Student: The target is a YubB ferredoxin-like domain-containing protein from Bacteroidales: MANYCDSTYKITGDASELDALIALMRKLEKEKENGTWVGHIVEALHGSSPKHLYMRGWWEELEREKDCIKFRLESAWEPLYETWDFICKKFNTLQAYFIGEEPGCEVFQKRANEEKGWFLDKFYVNACTPDGEYINEYFTDIDEAYRYIERISDTNIITAHQVEALNLTWNEENEDAYIYLHEFKEV
The starting nanobody, numbered sequentially along its chain, is: QVQLQESGGGLVQPGGSLRLSCAASGFTLSDGMAYWVRQAPEKGLEWVSTIRLLRGRTYYKDSVKGRFTVSRDNAKNTLYLQMNSLKPEDAAQYYCAKDLVQTPGRNDDDFEFDYRGQGTQVTVSS

Structure prediction before any mutation:
């Protein structure tokens, strides 16, 4: 069984170091079997992989942007930010930022860059209404999330406990209905 | 030969407790991920919990959070699942599972593990 976490990463730092890292990643994509496996980067930079690192992740949609390297990461269980921190540590200036989620295991983690406006969303409403409408909405502020939930439910919401109560009410009305409010934990 | 063997299942009343064991042989529970999954009659496998063995970080399905605790005893090479406040919906065959190596290949199928035990039955009835 593999629960795959979906993350978006941005790595920033000096342009020369960004260019070196992305050149390595693109080389691995071309030259290695399953070339987007994060473990290839760790092996290339360190010669071996520490036992404490979890490396079951594969990057996609790799891009060089003006101020960063951007990619998607599909990984088993977690966003792998410890592994990307280990990769960045081999350089002098690189820092990784991300937002990652796996709703089935309730994994919601992020590392925002407020100065650059990256990954500012902090709350996620995931729902299926009693009428069968699916909702996936992100918010930077808890009050915005509560106001959204009030609009779709006609229920006064000012606490997370009230969202839990709403979930139970919806589930009694329709066994397939649910509403969850998740918070991304800053790491 | 690598094996996982579950034990500790049984019949319990709602609100009761059970502790499941998963004894590993042929390898050491030292790194990577280990799992508890379950299967109710006529249902597919359902993930219950995960432990990242080296650092001990744990993950739980929302419906069991606060009631179930996964742990490990290194001296006995055994994984545990402590189940408290059991509900009828927890009744299932419980399996432990292990991924042994980190390789470049993806595991694209749900519930694809290197190893899984034979399971132990948990029954919850009044």
């Amino acid at each position: 069984m593999a629960n795959y976490c979906d993350s978006t990463y941005k790595i920033t730092g000096d342009a020369s170091e960004l260019d070196a890292l992305i050149a390595l990643m693109r080389k691995l994509e071309k030259e290695k079997e399953n070339g987007t496996w994060v473990g290839h980067i760790v092996e290339a930079l360190h010669g071996s992989s520490p036992k404490h690192l979890y490396m079951r992740g594969w990057w996609e949609e790799l891009e060089r942007e003006k101020d960063c390297i951007k990619f998607r990461l599909e990984s088993a269980w977690e966003p792998l930010y410890e592994t990307w921190d280990f990769i960045c540590k081999k350089f002098n200036t690189l820092q990784a930022y991300f937002i990652g989620e796996e709703p089935g295991c309730e994994v919601f983690q992020k590392r925002a860059n407020e100065e650059k406006g990256w990954f500012l969303d902090k709350f996620y409403v995931n729902a299926c209404t009693p009428d069968g409408e699916y909702i996936n909405e992100y918010f930077t502020d808890i009050d915005e999330a509560y106001r959204y939930i009030e609009r779709i439910s006609d229920t006064n919401i000012i606490t997370a406990h009230q969202v839990e109560a709403l979930n139970l009410t919806w589930n009694e009305e329709n066994e397939d209905a649910y509403i969850y409010l998740h918070e991304f934990k800053e790491v | 030969q690598v094996q996982l063997q579950e034990s500790g299942g049984g019949l319990v009343q709602p609100g009761g407790s059970l502790r499941l064991s998963c004894a590993a042989s042929g390898f050491t529970l030292s790194d990577g991920m280990a799992y508890w999954v379950r299967q109710a009659p006529e249902k597919g496998l359902e993930w219950v919990s995960t432990i990242r063995l080296l650092r001990g970080r744990t993950y739980y399905k929302d419906s069991v959070k606060g009631r179930f605790t996964v742990s490990r005893d290194n001296a006995k090479n055994t994984l545990y699942l402590q189940m408290n406040s059991l509900k009828p919906e927890d009744a299932a065959q419980y399996y432990c599972a292990k991924d042994l190596v980190q390789t470049p290949g993806r595991n694209d199928d749900d519930f694809e593990f290197d190893y899984r035990g034979q399971g132990t039955q948990v029954t919850v009835s009044s």

Tutor: All the structures and binding effects we discuss are computed predictions, not measurements.

Student: The first candidate combines Y35->A in the binder's CDR1 with Q102->R and F113->M in CDR3. Is predicted binding better afterwards, or not?

Tutor: The start has no reliable pose, so the old residues' contacts are unknown. Predicted binding is worse. This candidate cannot be placed reliably either, and no single replacement can be blamed.

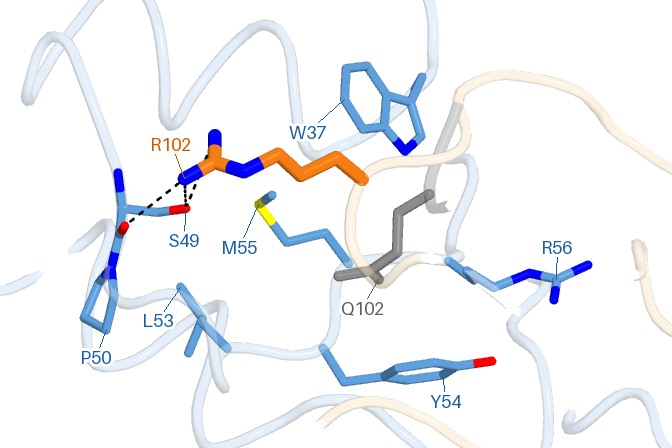
Binder Q102->R near target L53, Y54 and M55, with the old side chain gray, the new one orange and target residues blue. Dashes in these pictures mark polar contacts in a single prediction; the text counts only contacts that most of the models share.

Student: True or false: R106->H in CDR3 is predicted to make the starting design a weaker binder.

Tutor: True, it is predicted to become weaker. Histidine is shorter and usually uncharged, but without a dependable pose for either design, contacts cannot explain the loss.

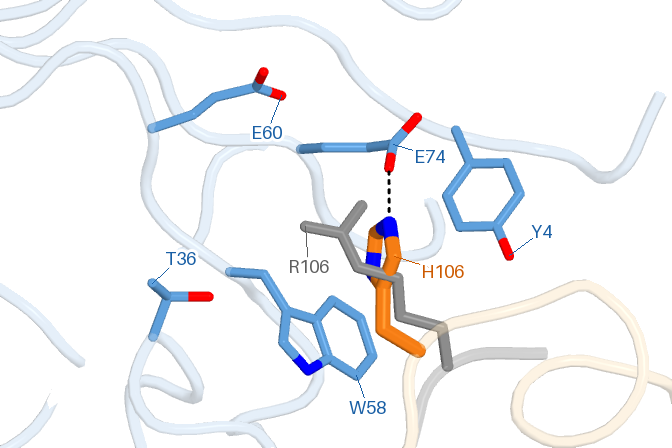
Binder R106->H with target W58, E60 and E74.

Student: If P104->T in CDR3 were the only difference from the start, would modelled binding remain the same?

Tutor: No, it would be expected to decrease. The pose is still uncertain, though proline's rigidity may help shape the loop.

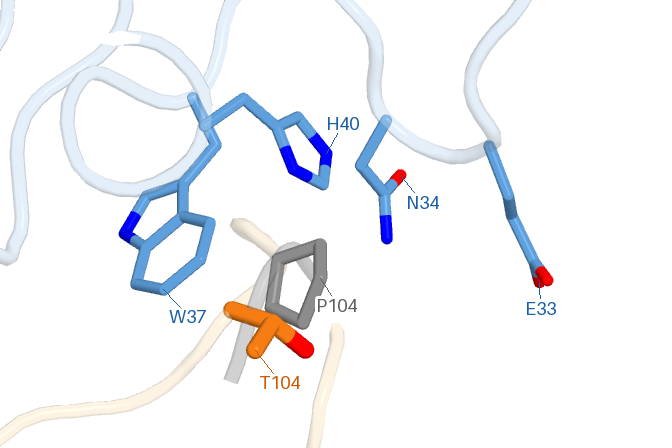
Binder P104->T with target W37 and H40.

Student: What is your verdict on G105->S, next along the loop: a help, a hindrance, or neither?

Tutor: A large help to predicted binding, making this the best design so far. The binder now has a defined pose, yet its serine only grazes target N34, R56 and W58. Such light contact hardly explains the gain; replacing a flexible glycine may steady CDR3.

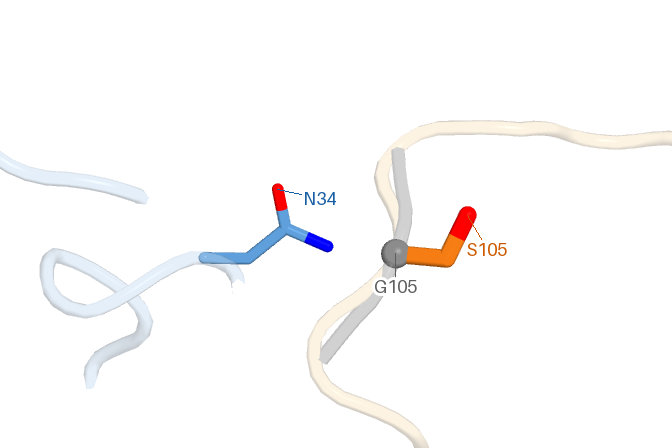
Binder G105->S beside target N34.

Student: Keeping that serine, do D31->Y and M33->F in CDR1, with D99->E in CDR3, favour or disfavour computed binding?

Tutor: Beforehand, binder D31 has no consistent contact, M33 rests against target Y54, and binder D99 brushes target K51. The combination strongly disfavours predicted binding, and no reliable pose remains. The two aromatic rings may be hard to accommodate, but their effects are not isolated.

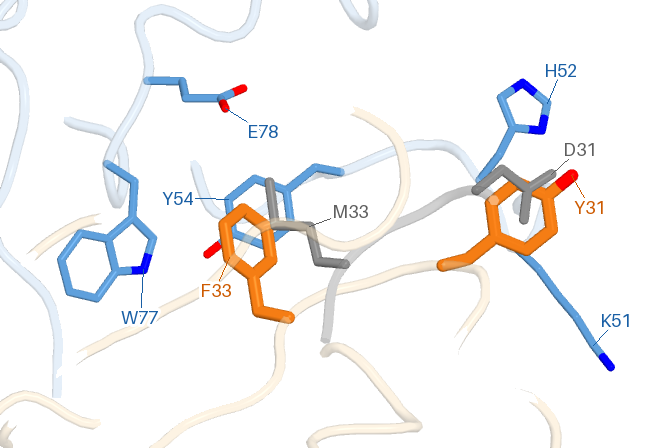
Binder M33->F and D31->Y with target K51, H52, Y54 and W77.

Student: Relative to the best design so far, would E112->P in CDR3 raise or lower predicted binding?

Tutor: Binder E112 has no lasting contact with the target. The replacement is expected to reduce binding sharply. Proline lies against target Y4 and A76 and makes a backbone hydrogen bond to target R56, but the pose shifts. Binder Y59 and K65 lose their hydrogen bonds to target E78 and the G104 backbone, while binder D62 comes close to the similarly charged target E106. These costs probably outweigh the new contacts.

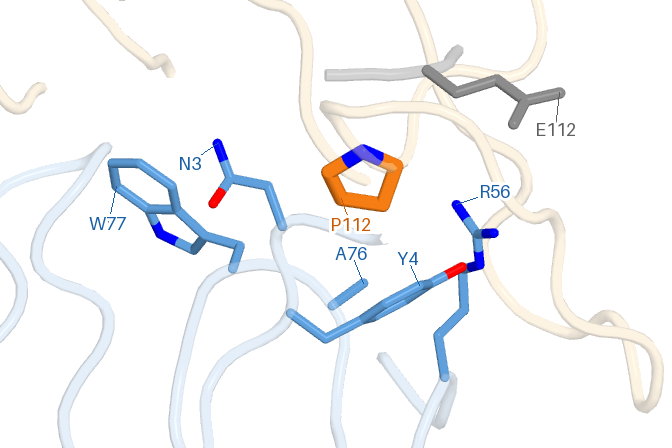
Binder E112->P near target Y4, R56 and A76, with the old binder laid onto the new pose.

Student: Is predicted binding better after D99->E on its own, or not?

Tutor: Binder D99 only skims target K51. Binding is modelled as worse. The longer glutamate lightly meets target Y54 and R56 without forming a salt bridge. Elsewhere, binder R57 gains a salt bridge to target E78, while binder L100 loses its contact with target R56 and binder R106 its backbone hydrogen bond to target Y4. This mixed exchange gives no clear cause.

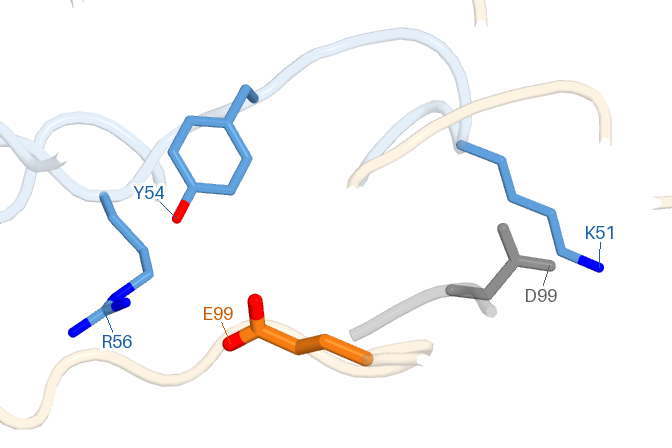
Binder D99->E with target K51, Y54 and R56.

Student: True or false: T103->P in CDR3 is expected to weaken the binder.

Tutor: Binder T103 makes a backbone hydrogen bond to target W37. True, it is predicted to become much weaker, and the pose turns uncertain. Proline lacks a backbone NH and restricts backbone angles, either of which could disrupt that bond.

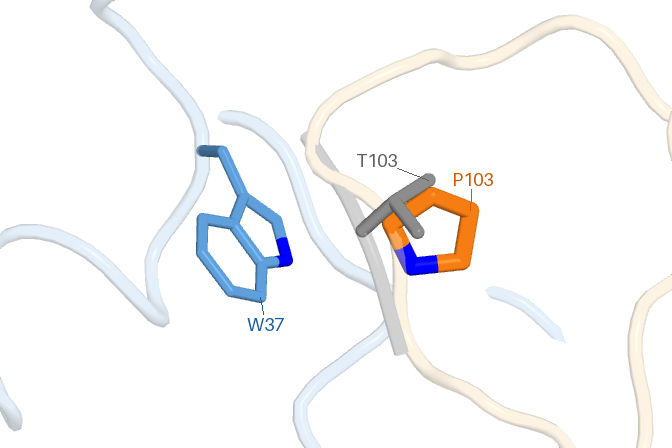
Binder T103->P beside target W37.

Student: If D108->Y in CDR3 were the only difference from the best design so far, would computed binding remain the same?

Tutor: Binder D108 forms a salt bridge with target R56 and hydrogen bonds to target Y4 and the A2 backbone. No, predicted binding would fall steeply, with no dependable pose left. A bulky, neutral tyrosine probably cannot reproduce that small carboxylate's network.

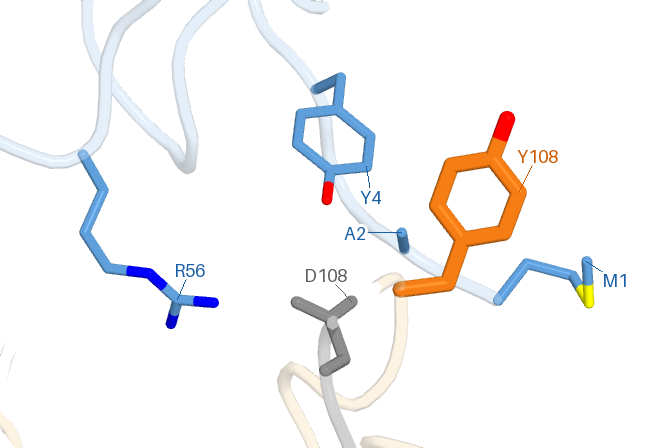
Binder D108->Y with target A2, Y4 and R56.

Student: Your verdict on R52->N in CDR2: a help, a hindrance, or neither?

Tutor: Binder R52 lies against target E78 and forms salt bridges with it and E82. The replacement is a predicted help, and joins G105->S in the best design so far. Asparagine hydrogen-bonds to target E78, binder M33 and T50 gain contact with target W77, and binder D31 meets target H52. The smaller residue may let this face settle closer, offsetting the lost salt bridges, including one from binder D114 to target K51.

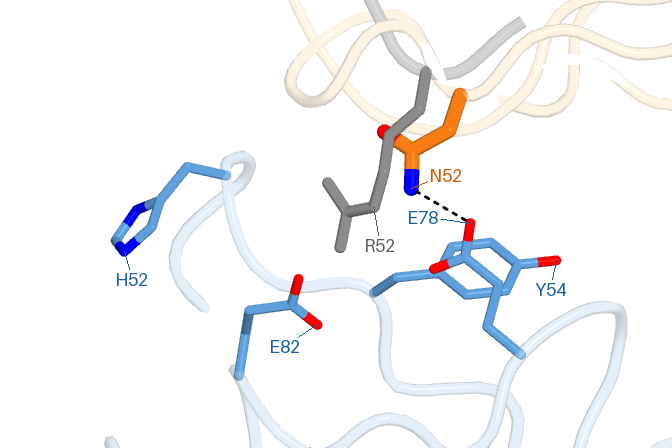
Binder R52->N with target E78 and E82.

Student: From there, comment on whether Y59->L in CDR2, with P104->L and S105->R in CDR3, favours or disfavours predicted binding.

Tutor: Binder Y59 sits against target W77, E78, C105 and V107 and hydrogen-bonds to E78. Binder P104 rests on target W37 and H40, with a backbone hydrogen bond to W58, while binder S105 grazes target N34 and W58. The set heavily disfavours computed binding, and the pose becomes unreliable. Losing the tyrosine's ring and hydroxyl, loosening the loop or crowding it with arginine could each contribute.

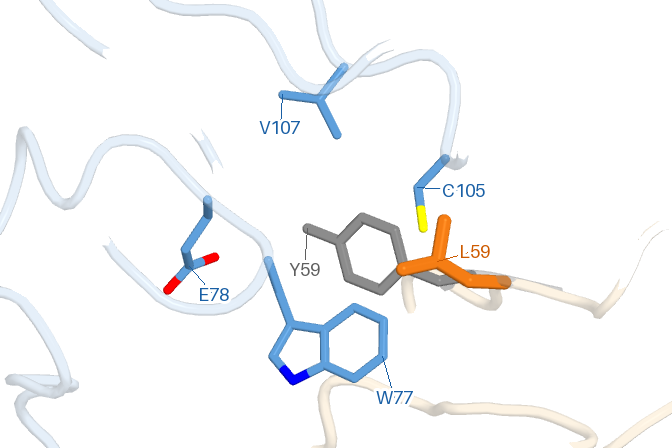
Binder Y59->L with target W77, E78, C105 and V107.

Student: Would D99->E, R106->H and E112->P together raise or lower predicted binding relative to the best design so far?

Tutor: Here binder D99 brushes target R56, binder R106 lies on target W58 and forms a salt bridge with E74, and binder E112 has no regular partner. The replacements are expected to raise binding, and all three are carried forward. Binder E99 now forms a salt bridge with target R56, and binder P112 nestles against the same arginine. Binder H106 keeps the contact with target W58 and hydrogen-bonds to E74.

Each replacement lowers predicted binding when made alone in an earlier design. They may cooperate, or depend on the replacements already in place; these candidates cannot tell us which.

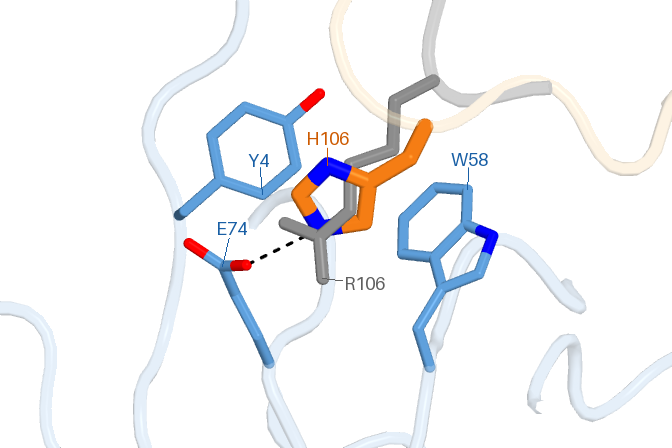
Binder R106->H with target Y4, W58 and E74.

Student: Is modelled binding better after adding L54->F in CDR2, or not?

Tutor: Binder L54 leans on target H52. Not better; predicted binding is about unchanged, so leucine stays. Phenylalanine meets the same histidine, suggesting that either hydrophobic side chain suffices.

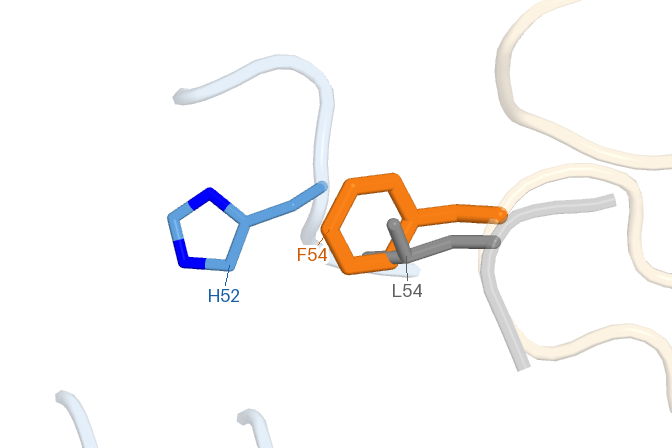
Binder L54->F beside target H52.

Student: True or false: T103->G is predicted to make it a weaker binder.

Tutor: Binder T103 still has its backbone hydrogen bond to target W37. False; computed binding barely shifts, and threonine is kept. Glycine preserves that bond. Taken with the proline result, this suggests that the backbone matters more here than the side chain.

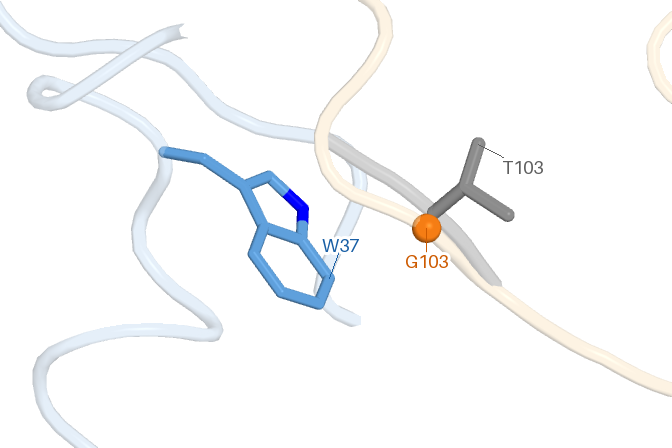
Binder T103->G beside target W37.

Student: If R57->N in CDR2, with Q102->N and H106->R in CDR3, were the only differences, would computed binding remain the same?

Tutor: Binder R57 forms salt bridges with target E78 and E82. Binder Q102 hydrogen-bonds to the backbone of target L53 and M55 and lies against Y54 and M55, while binder H106 engages target W58 and E74. No, predicted binding would drop greatly.

Binder N57 has just a hydrogen bond to target E78. Binder N102 keeps the hydrogen bonds but loses target Y54. Binder R106 stays on target W58 and forms salt bridges with E60 and E74. The lost charge and shorter reach of the asparagines may outweigh these and other gains, though no replacement is isolated.

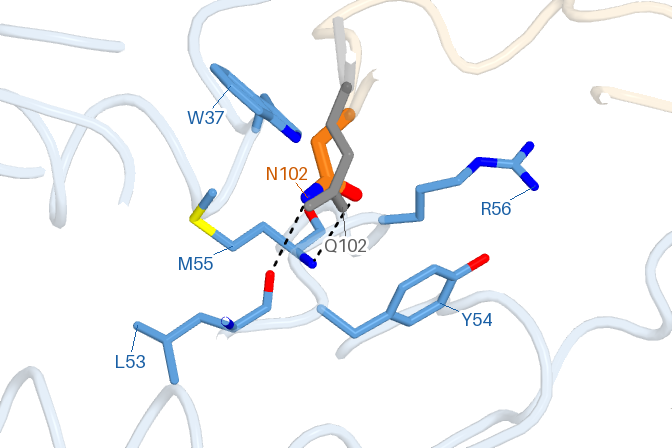
Binder Q102->N with target L53, Y54 and M55.

Student: Which design is best overall?

Tutor: The one carrying R52->N, D99->E, G105->S, R106->H and E112->P. It has a confidently modelled interface and is predicted to bind far better than the start: QVQLQESGGGLVQPGGSLRLSCAASGFTLSDGMAYWVRQAPEKGLEWVSTINLLRGRTYYKDSVKGRFTVSRDNAKNTLYLQMNSLKPEDAAQYYCAKELVQTPSHNDDDFPFDYRGQGTQVTVSS

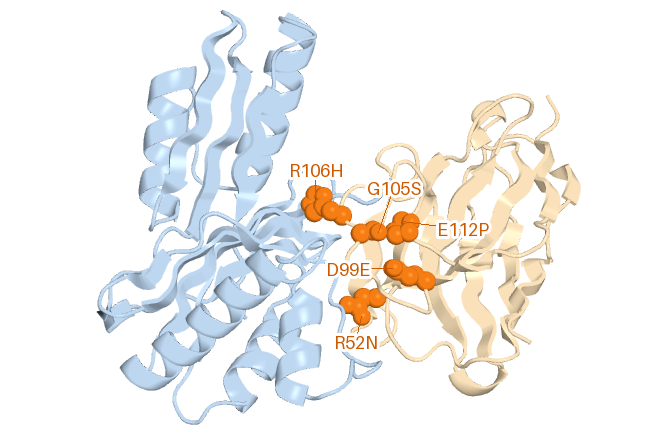
The whole final complex, with the target pale blue, the binder pale orange and the side chains that differ from the start as orange spheres.

Student: What does this target want from a binder?

Tutor: The predictions favour surrounding target W77 with binder M33, Y35, W47, T50 and Y59, a largely aromatic and hydrophobic surface. The neighbouring acids, target E78 and E82, suit arginines at binder positions 55 and 57, plus hydrogen bonds from binder Y59 and a small, neutral N52. Binder position 54 accepts leucine or phenylalanine.

In CDR3, the predictions favour glutamine at 102 reaching the target's backbone, a backbone at 103 able to bond to target W37, proline at 104, and serine over glycine at 105, the largest single gain. Binder E99 and P112 at target R56, with binder H106 at target W58 and E74, are favoured as a set alongside binder N52 and S105.

The predictions argue against proline at binder position 103 and tyrosine at 108, although D108's contacts belong to an earlier design. They also caution against judging by salt bridges alone, or assuming that a replacement behaves alike in every background.